Changes to a minibinder against inosine-5'-monophosphate dehydrogenase

The target was an archaeal inosine-5'-monophosphate dehydrogenase.

Target sequence: MIKVKDAMEKNVIKFHADDKISDVAQSLRDNRISGAPIVDENLKIIGIISEGDIMRLLEVHSPRLNLILPSPLDLIELPIRMKYEIDEIAEDMNRAASVLIGEIMTKEVLTVKEDDDISDAAQLMDTHSINRLPVVDDEGKLIGIVTRGDLINALVRI

Starting binder sequence: MTLEELLSRRLLVRVDIYVHFKDGRVVHIPGTPSYARADEAAALEMFYAFLAYEDEGPIKKIEVEVTILERPQ

Co-folded model of the target and the binder:
Amino acid sequence: MIKVKDAMEKNVIKFHADDKISDVAQSLRDNRISGAPIVDENLKIIGIISEGDIMRLLEVHSPRLNLILPSPLDLIELPIRMKYEIDEIAEDMNRAASVLIGEIMTKEVLTVKEDDDISDAAQLMDTHSINRLPVVDDEGKLIGIVTRGDLINALVRI
Amino acid sequence: MTLEELLSRRLLVRVDIYVHFKDGRVVHIPGTPSYARADEAAALEMFYAFLAYEDEGPIKKIEVEVTILERPQ
Repeated sequence: MIKVKDAMEKNVIKFHADDKISDVAQSLRDNRISGAPIVDENLKIIGIISEGDIMRLLEVHSPRLNLILPSPLDLIELPIRMKYEIDEIAEDMNRAASVLIGEIMTKEVLTVKEDDDISDAAQLMDTHSINRLPVVDDEGKLIGIVTRGDLINALVRI
Repeated sequence: MTLEELLSRRLLVRVDIYVHFKDGRVVHIPGTPSYARADEAAALEMFYAFLAYEDEGPIKKIEVEVTILERPQ
């Protein structure tokens, strides 16, 4: 049976609770990932940060969408354009950018062990509708990450 | 359905950002189609554009163009 350690990525992008949202958001975008684990100084998992967490922080700014809805009939494409003058958004954007990720992170983190079967990791991903799982050792230290794509790649190679 | 309902459904969407600078420059950040809630995708992409370009010169405005690429159910 294929083990998590055989499918996982060992070079894990990770953050600390005192990292700013601006730096974390840029790193997520640059690395084309939607979330990453948060660790303490001993590499123990203390949370997870995702684009969803960032979007919830930004949600208070969505009420300014001043849109005129085009007809919803059989249109394949429905262009909606929003215009934001910088004076209207800069304070809110700068405030969001300076938030520390520890303030908004998800603290209940599902993890797997390197000796778990990849079927167990797949089941957790499906049950909780998540696409990646941190891999920890027996002391709870982060040693890798496994994604839904990693599991598929491992299965295809056998 | 209401606009709010449409923007909160997960649909195939594309978000294009236009950053307008006070000196008249306009930078187009082209979107890639993705399956997302349009309201969340728009907010996130505007935030990324703000972060990426705030040091490139004084910004005048940011335009966010959301295109829904499939018929809503």

Nothing was measured in a lab: the structures and the effects of all changes were computed predictions.

The first round put leucine in place of Phe47, which reached from the binder's second helix to the target's Ile21, Ile54, Leu58, Met93, Ala96 and Ala97. Predicted affinity was far lower, and the change was dropped. The binder could no longer be placed reliably on the target. Leucine was probably too small to fill this hydrophobic pocket.

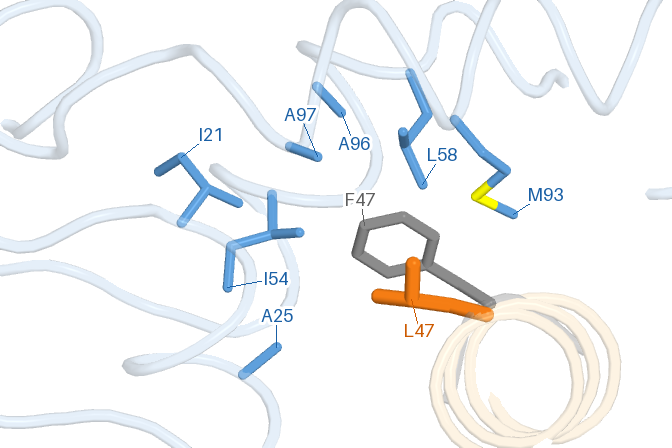
Leucine (orange) in place of the binder's Phe47 (gray), with target residues in blue, including Ile21, Ile54, Leu58 and Met93. In every panel, a dashed line is a polar contact in that particular model; the text goes by what most predictions agree on, which may be fewer bonds.

One helical turn along, round two tried leucine in place of Phe50, which lay against the target's Ile86, Ala90, Met93 and Asn94. This brought a predicted loss, so phenylalanine stayed. Again no trustworthy arrangement of the complex emerged, but the result suggested that this patch needed a broad aromatic ring.

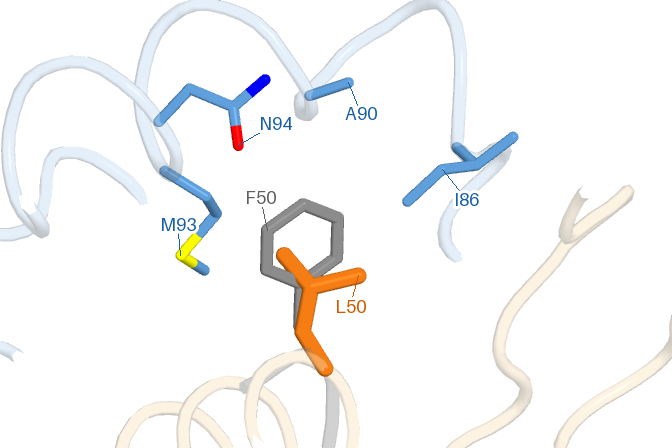
Leucine in place of the binder's Phe50, with target Ile86, Ala90, Met93 and Asn94.

Round three combined glutamate in place of Thr32, a loop residue without lasting target contact, and asparagine in place of Ala43, which touched target Leu58 from the second helix. The pair gave a predicted gain and became part of the parent sequence, the design on which further changes were built and judged. Glu32 stayed off the target, and Asn43 only grazed the target's Leu58, Glu59 and Ser62. Elsewhere, binder Leu6 met target Leu75 and binder Ile68 met target Ile76. The binder may have settled more snugly, though neither change could be credited alone.

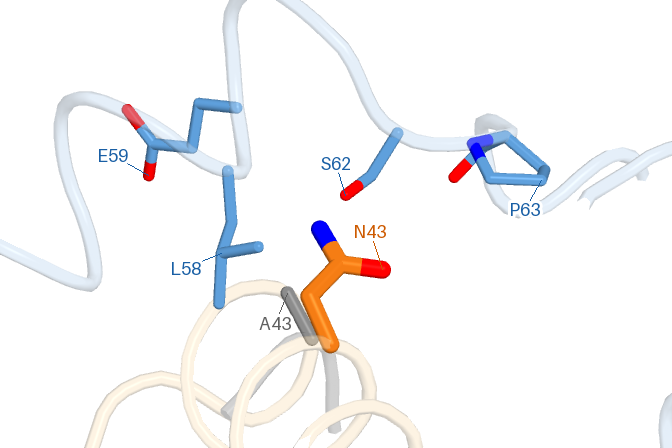
Asparagine in place of the binder's Ala43, with target Leu58, Glu59, Ser62 and Pro63.

In round four, arginine went in place of Tyr18, a first-strand residue that brushed target Arg81. Predicted affinity was lower, and tyrosine was retained. Arg18 found no stable partner, and among other shifts binder Glu63 lost its salt bridge to target Arg81. A new positive charge near that target arginine was plausibly unfavorable.

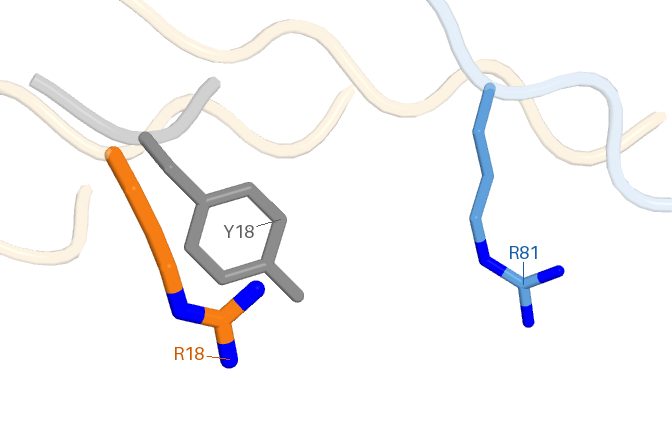
Arginine in place of the binder's Tyr18, with target Arg81.

Round five put tyrosine in place of Lys61, which sat on the fourth strand against target Glu85 and near the positive charge of target Lys83. With predicted affinity higher, Tyr61 joined the parent sequence. It rested on both target residues, although binder Glu63 lost its salt bridge to target Lys83. The benefit likely came from removing a repulsion and laying a ring across two long side chains.

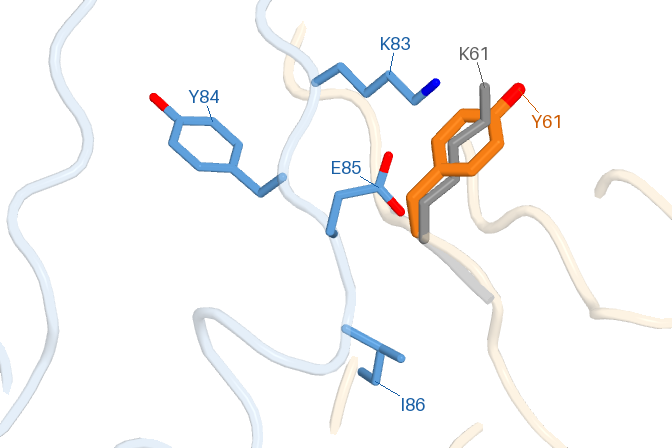
Tyrosine in place of the binder's Lys61, with target Lys83, Tyr84, Glu85 and Ile86.

On the same strand, round six tested alanine in place of Val64, which touched target Tyr84 and shared a backbone hydrogen bond with target Met82. Predicted affinity was about the same, and the parent sequence stood. The backbone bond survived and the side-chain contact disappeared, while binder Leu7 and Ala42 reached target Met82, perhaps in compensation.

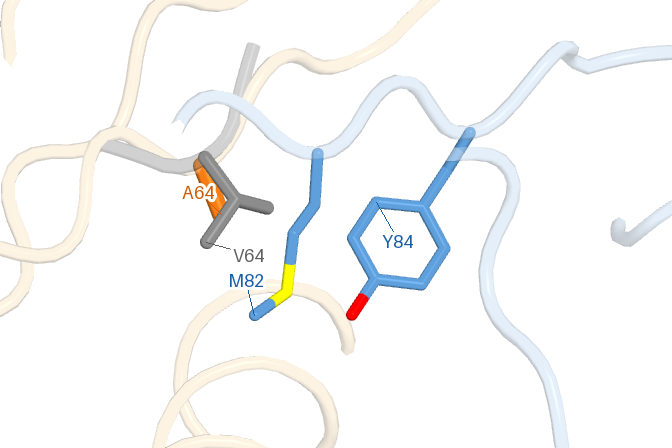
Alanine in place of the binder's Val64, with target Met82 and Tyr84.

Round seven brought phenylalanine in place of Tyr18, leucine in place of Ala42 and aspartate in place of Glu65. Tyr18 had leaned on target Arg81, Ala42 had no regular partner, and Glu65 had touched target Pro79 and formed a salt bridge with target Arg81. There was no clear predicted gain or loss, and none was kept. Asp65 preserved the bridge and Leu42 reached the target's Pro63 and Met82, but Phe18 only skimmed target Arg81 and binder Glu63 lost its bridge there. These effects may have cancelled.

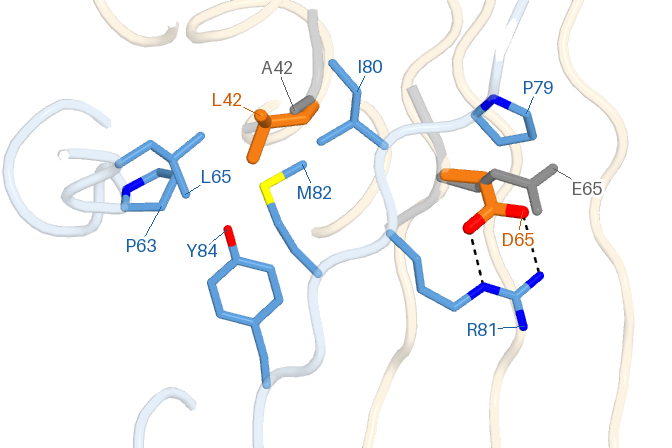
Aspartate in place of the binder's Glu65 and leucine in place of its Ala42, with target residues including Pro63, Pro79, Arg81 and Met82.

Round eight used leucine in place of Ile68, a fourth-strand residue that contacted target Ile76 and paired with the backbone of target Glu77. Predicted affinity held steady, and isoleucine stayed. Leu68 kept only a glancing contact with target Glu77, while binder Leu6 picked up target Leu73. This end of the strand seemed to contribute little.

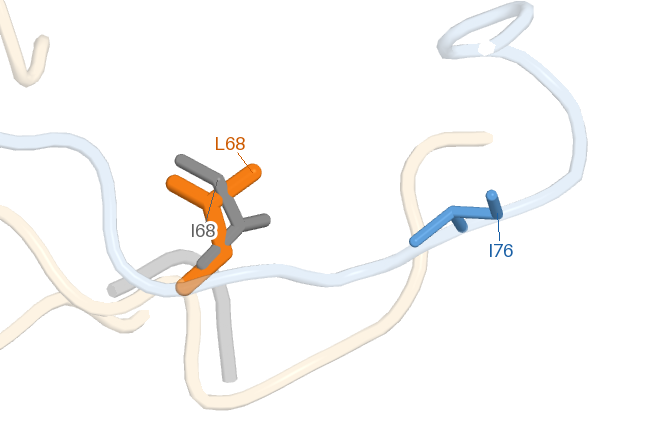
Leucine in place of the binder's Ile68, with target Ile76.

Round nine introduced arginine in place of Ser34, aspartate in place of Glu40 and, again, alanine in place of Val64. Ser34, on the third strand, had no persistent contact. Glu40, on the second helix, lay on target Met55 near the like-charged target Glu59, and Val64 still met the target's Met82 and Tyr84. The result was a predicted gain, and all three entered the parent sequence. Arg34 formed a salt bridge with target Glu51 and touched target Met55, despite approaching target Arg29. Asp40 kept the glutamate's neighbors, Ala64 behaved much as before, and binder Asn43 hydrogen-bonded to target Tyr84. Since Ala64 alone had been neutral, the new bridge was an attractive explanation, but Arg34 was never tested separately.

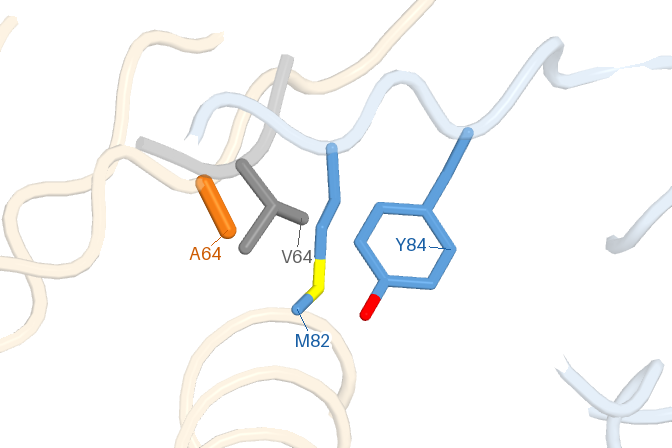
Alanine in place of the binder's Val64, beside target Met82 and Tyr84.

Round ten put leucine in place of Thr2, asparagine in place of Leu44 and leucine in place of Tyr48. Thr2 had touched target Ile68. On the second helix, Leu44 had covered the target's Glu51, Ile54 and Met55, while Tyr48 lay on the target's Ala25 and Arg29 and hydrogen-bonded to its Glu51. A large predicted loss followed, and the set was discarded. Leu2 left the target, Asn44 kept only target Met55, and Leu48 stayed in contact without the hydrogen bond. Polarity at a greasy site and the missing hydroxyl were both plausible causes.

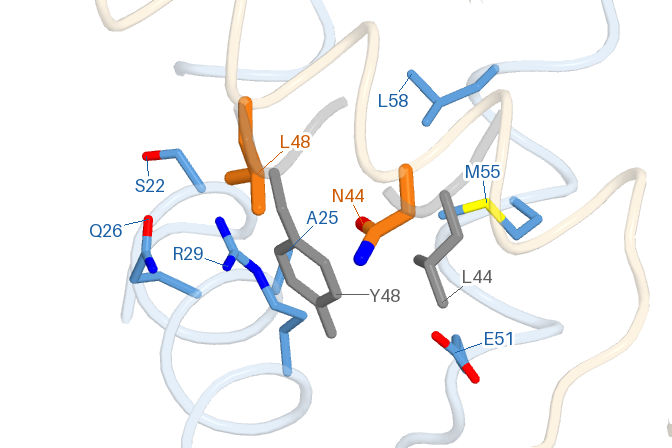
Leucine in place of the binder's Tyr48 and asparagine in place of its Leu44, with target residues including Ala25, Arg29, Glu51 and Met55.

Round eleven tried threonine in place of Ile17, a first-strand residue with no sustained target contact. Predicted affinity was essentially unchanged, so the parent sequence remained. Threonine did not engage the target either, which probably explained the indifference.

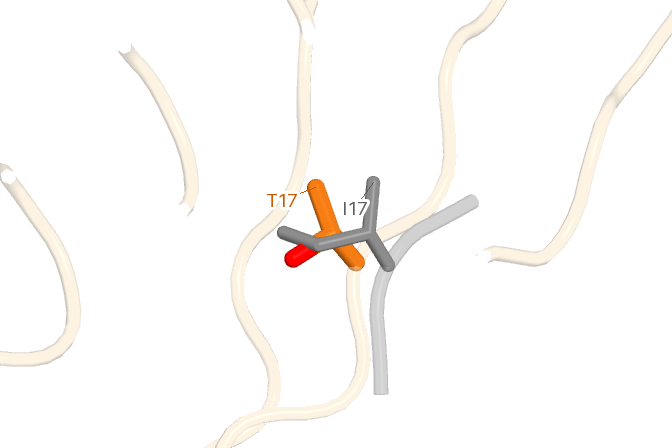
Threonine in place of the binder's Ile17, with no target residue near enough to show.

Round twelve returned to the patch formed by the target's Ile86, Ala90, Met93 and Asn94, with tyrosine in place of Phe50. The change was neutral for predicted affinity and was not adopted. Tyr50 kept those contacts and added a hydrogen bond to target Asn94. Taken with the leucine result, this suggested that the ring mattered and the hydroxyl was merely tolerated.

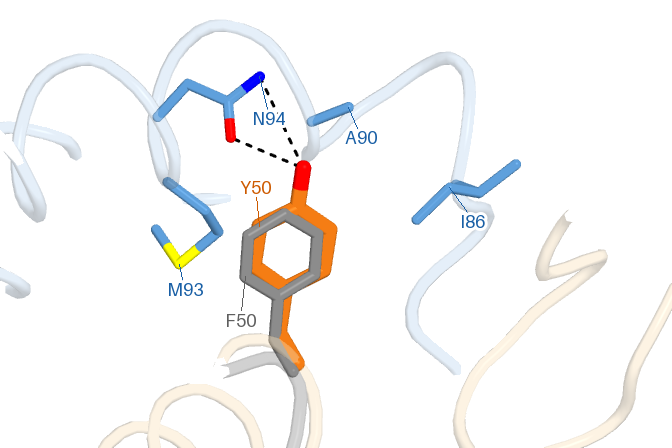
Tyrosine in place of the binder's Phe50, with target Ile86, Ala90, Met93 and Asn94.

Round thirteen paired tyrosine in place of Phe47, in the hydrophobic pocket, with valine in place of Ile62, whose backbone bonded to target Tyr84. Predicted affinity came out much lower, and both were rejected. Val62 held the backbone bond, whereas Tyr47 lost the target's Ile21 and Ala97. The cost of burying a hydroxyl was the likelier cause, although valine could have contributed.

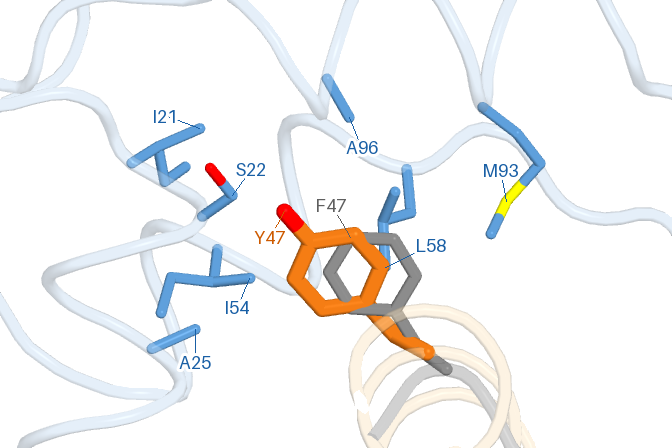
Tyrosine in place of the binder's Phe47, with target residues including Ile21, Ile54, Leu58 and Met93.

In round fourteen, the fourth strand received phenylalanine in place of Lys60 and isoleucine in place of Glu63. Lys60 had paired with the backbone of target Ile86, and Glu63 had a salt bridge to target Arg81. The predicted loss was large, and neither was carried forward. Phe60 kept the backbone bond, and Ile63 touched the target's Arg81 and Lys83 without balancing their charge. Removing an acid from this basic patch may have hurt, but the same bridge had vanished in round seven without a net penalty, so the contacts did not fully explain the result.

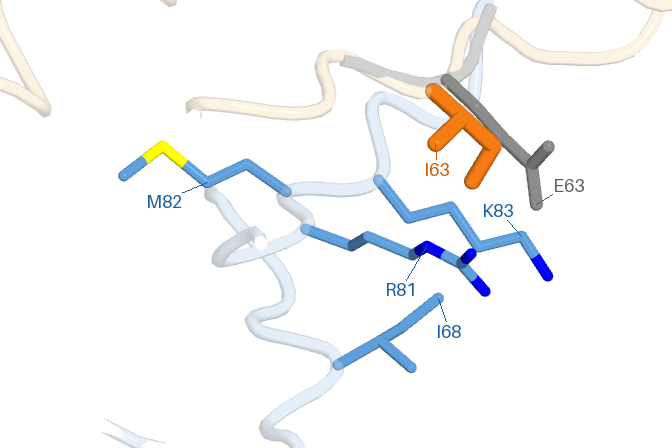
Isoleucine in place of the binder's Glu63, with target Ile68, Arg81, Met82 and Lys83.

Round fifteen put valine in place of Leu6, which touched target Leu75 from the first helix, and tyrosine in place of Asn43, which touched target Leu58 and hydrogen-bonded to target Tyr84. Predicted affinity was lower, and the parent sequence was retained. Val6 merely brushed target Ile80. Tyr43 contacted the target's Leu58, Ser62 and Tyr84, and its hydrogen bond went to the backbone of target Pro63. Either looser packing of the first helix or extra bulk at position 43 could have been responsible.

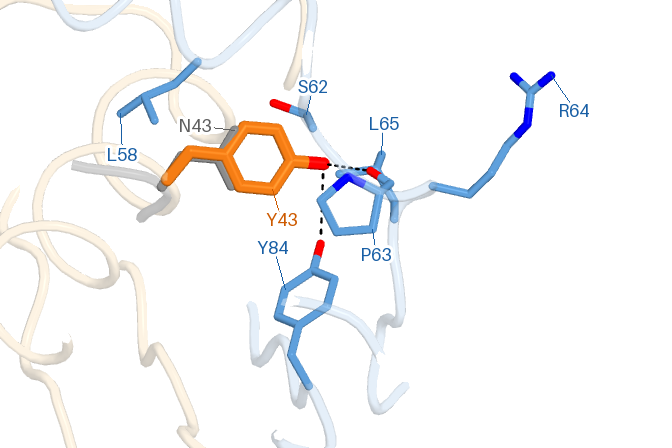
Tyrosine in place of the binder's Asn43, with target residues including Leu58, Ser62, Pro63 and Tyr84.

Round sixteen tested aspartate in place of Glu4, a first-helix residue that grazed target Leu65, and arginine in place of Lys60, the backbone partner of target Ile86. Predicted affinity hardly moved, and neither was kept. Asp4 made no lasting contact and Arg60 preserved the backbone bond, so these conservative changes apparently disturbed little.

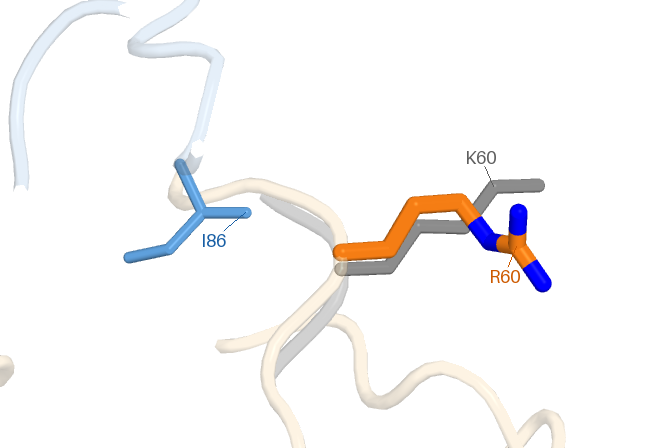
Arginine in place of the binder's Lys60, with target Ile86.

The best design was the one from round nine, carrying Glu32, Arg34, Asp40, Asn43, Tyr61 and Ala64. Its predicted affinity was far higher than that of the starting binder, and its interface was modelled with confidence.

Final binder sequence: MTLEELLSRRLLVRVDIYVHFKDGRVVHIPGEPRYARADDAANLEMFYAFLAYEDEGPIKYIEAEVTILERPQ

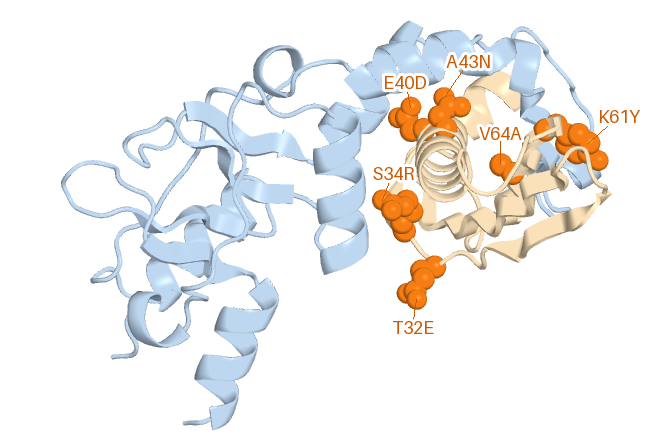
The final complex, with the target in pale blue, the binder in pale orange and side chains that differ from the start as orange spheres.

The predictions favored a binder that set its second helix against the target's helices and paired its fourth strand with the target's strand. On the helix, they favored phenylalanine at 47 and an aromatic ring, phenylalanine or tyrosine, at 50. Combined changes also pointed, less firmly, to leucine at 44, tyrosine at 48 and a compact polar residue at 43, with arginine at 34 on the third strand reaching target Glu51. Along the fourth strand, the predictions favored intact backbone pairing, tyrosine at 61 and probably acids at 63 and 65 facing target Arg81, while 64 and 68 tolerated the aliphatic alternatives tried. They argued against leucine at 47 or 50 and against positive charge at 18 or 61, near the target's Arg81 and Lys83. More tentatively, they argued against a hydroxyl in the pocket at 47, a polar residue at 44 and hydrophobic replacements for the charges at 60 and 63.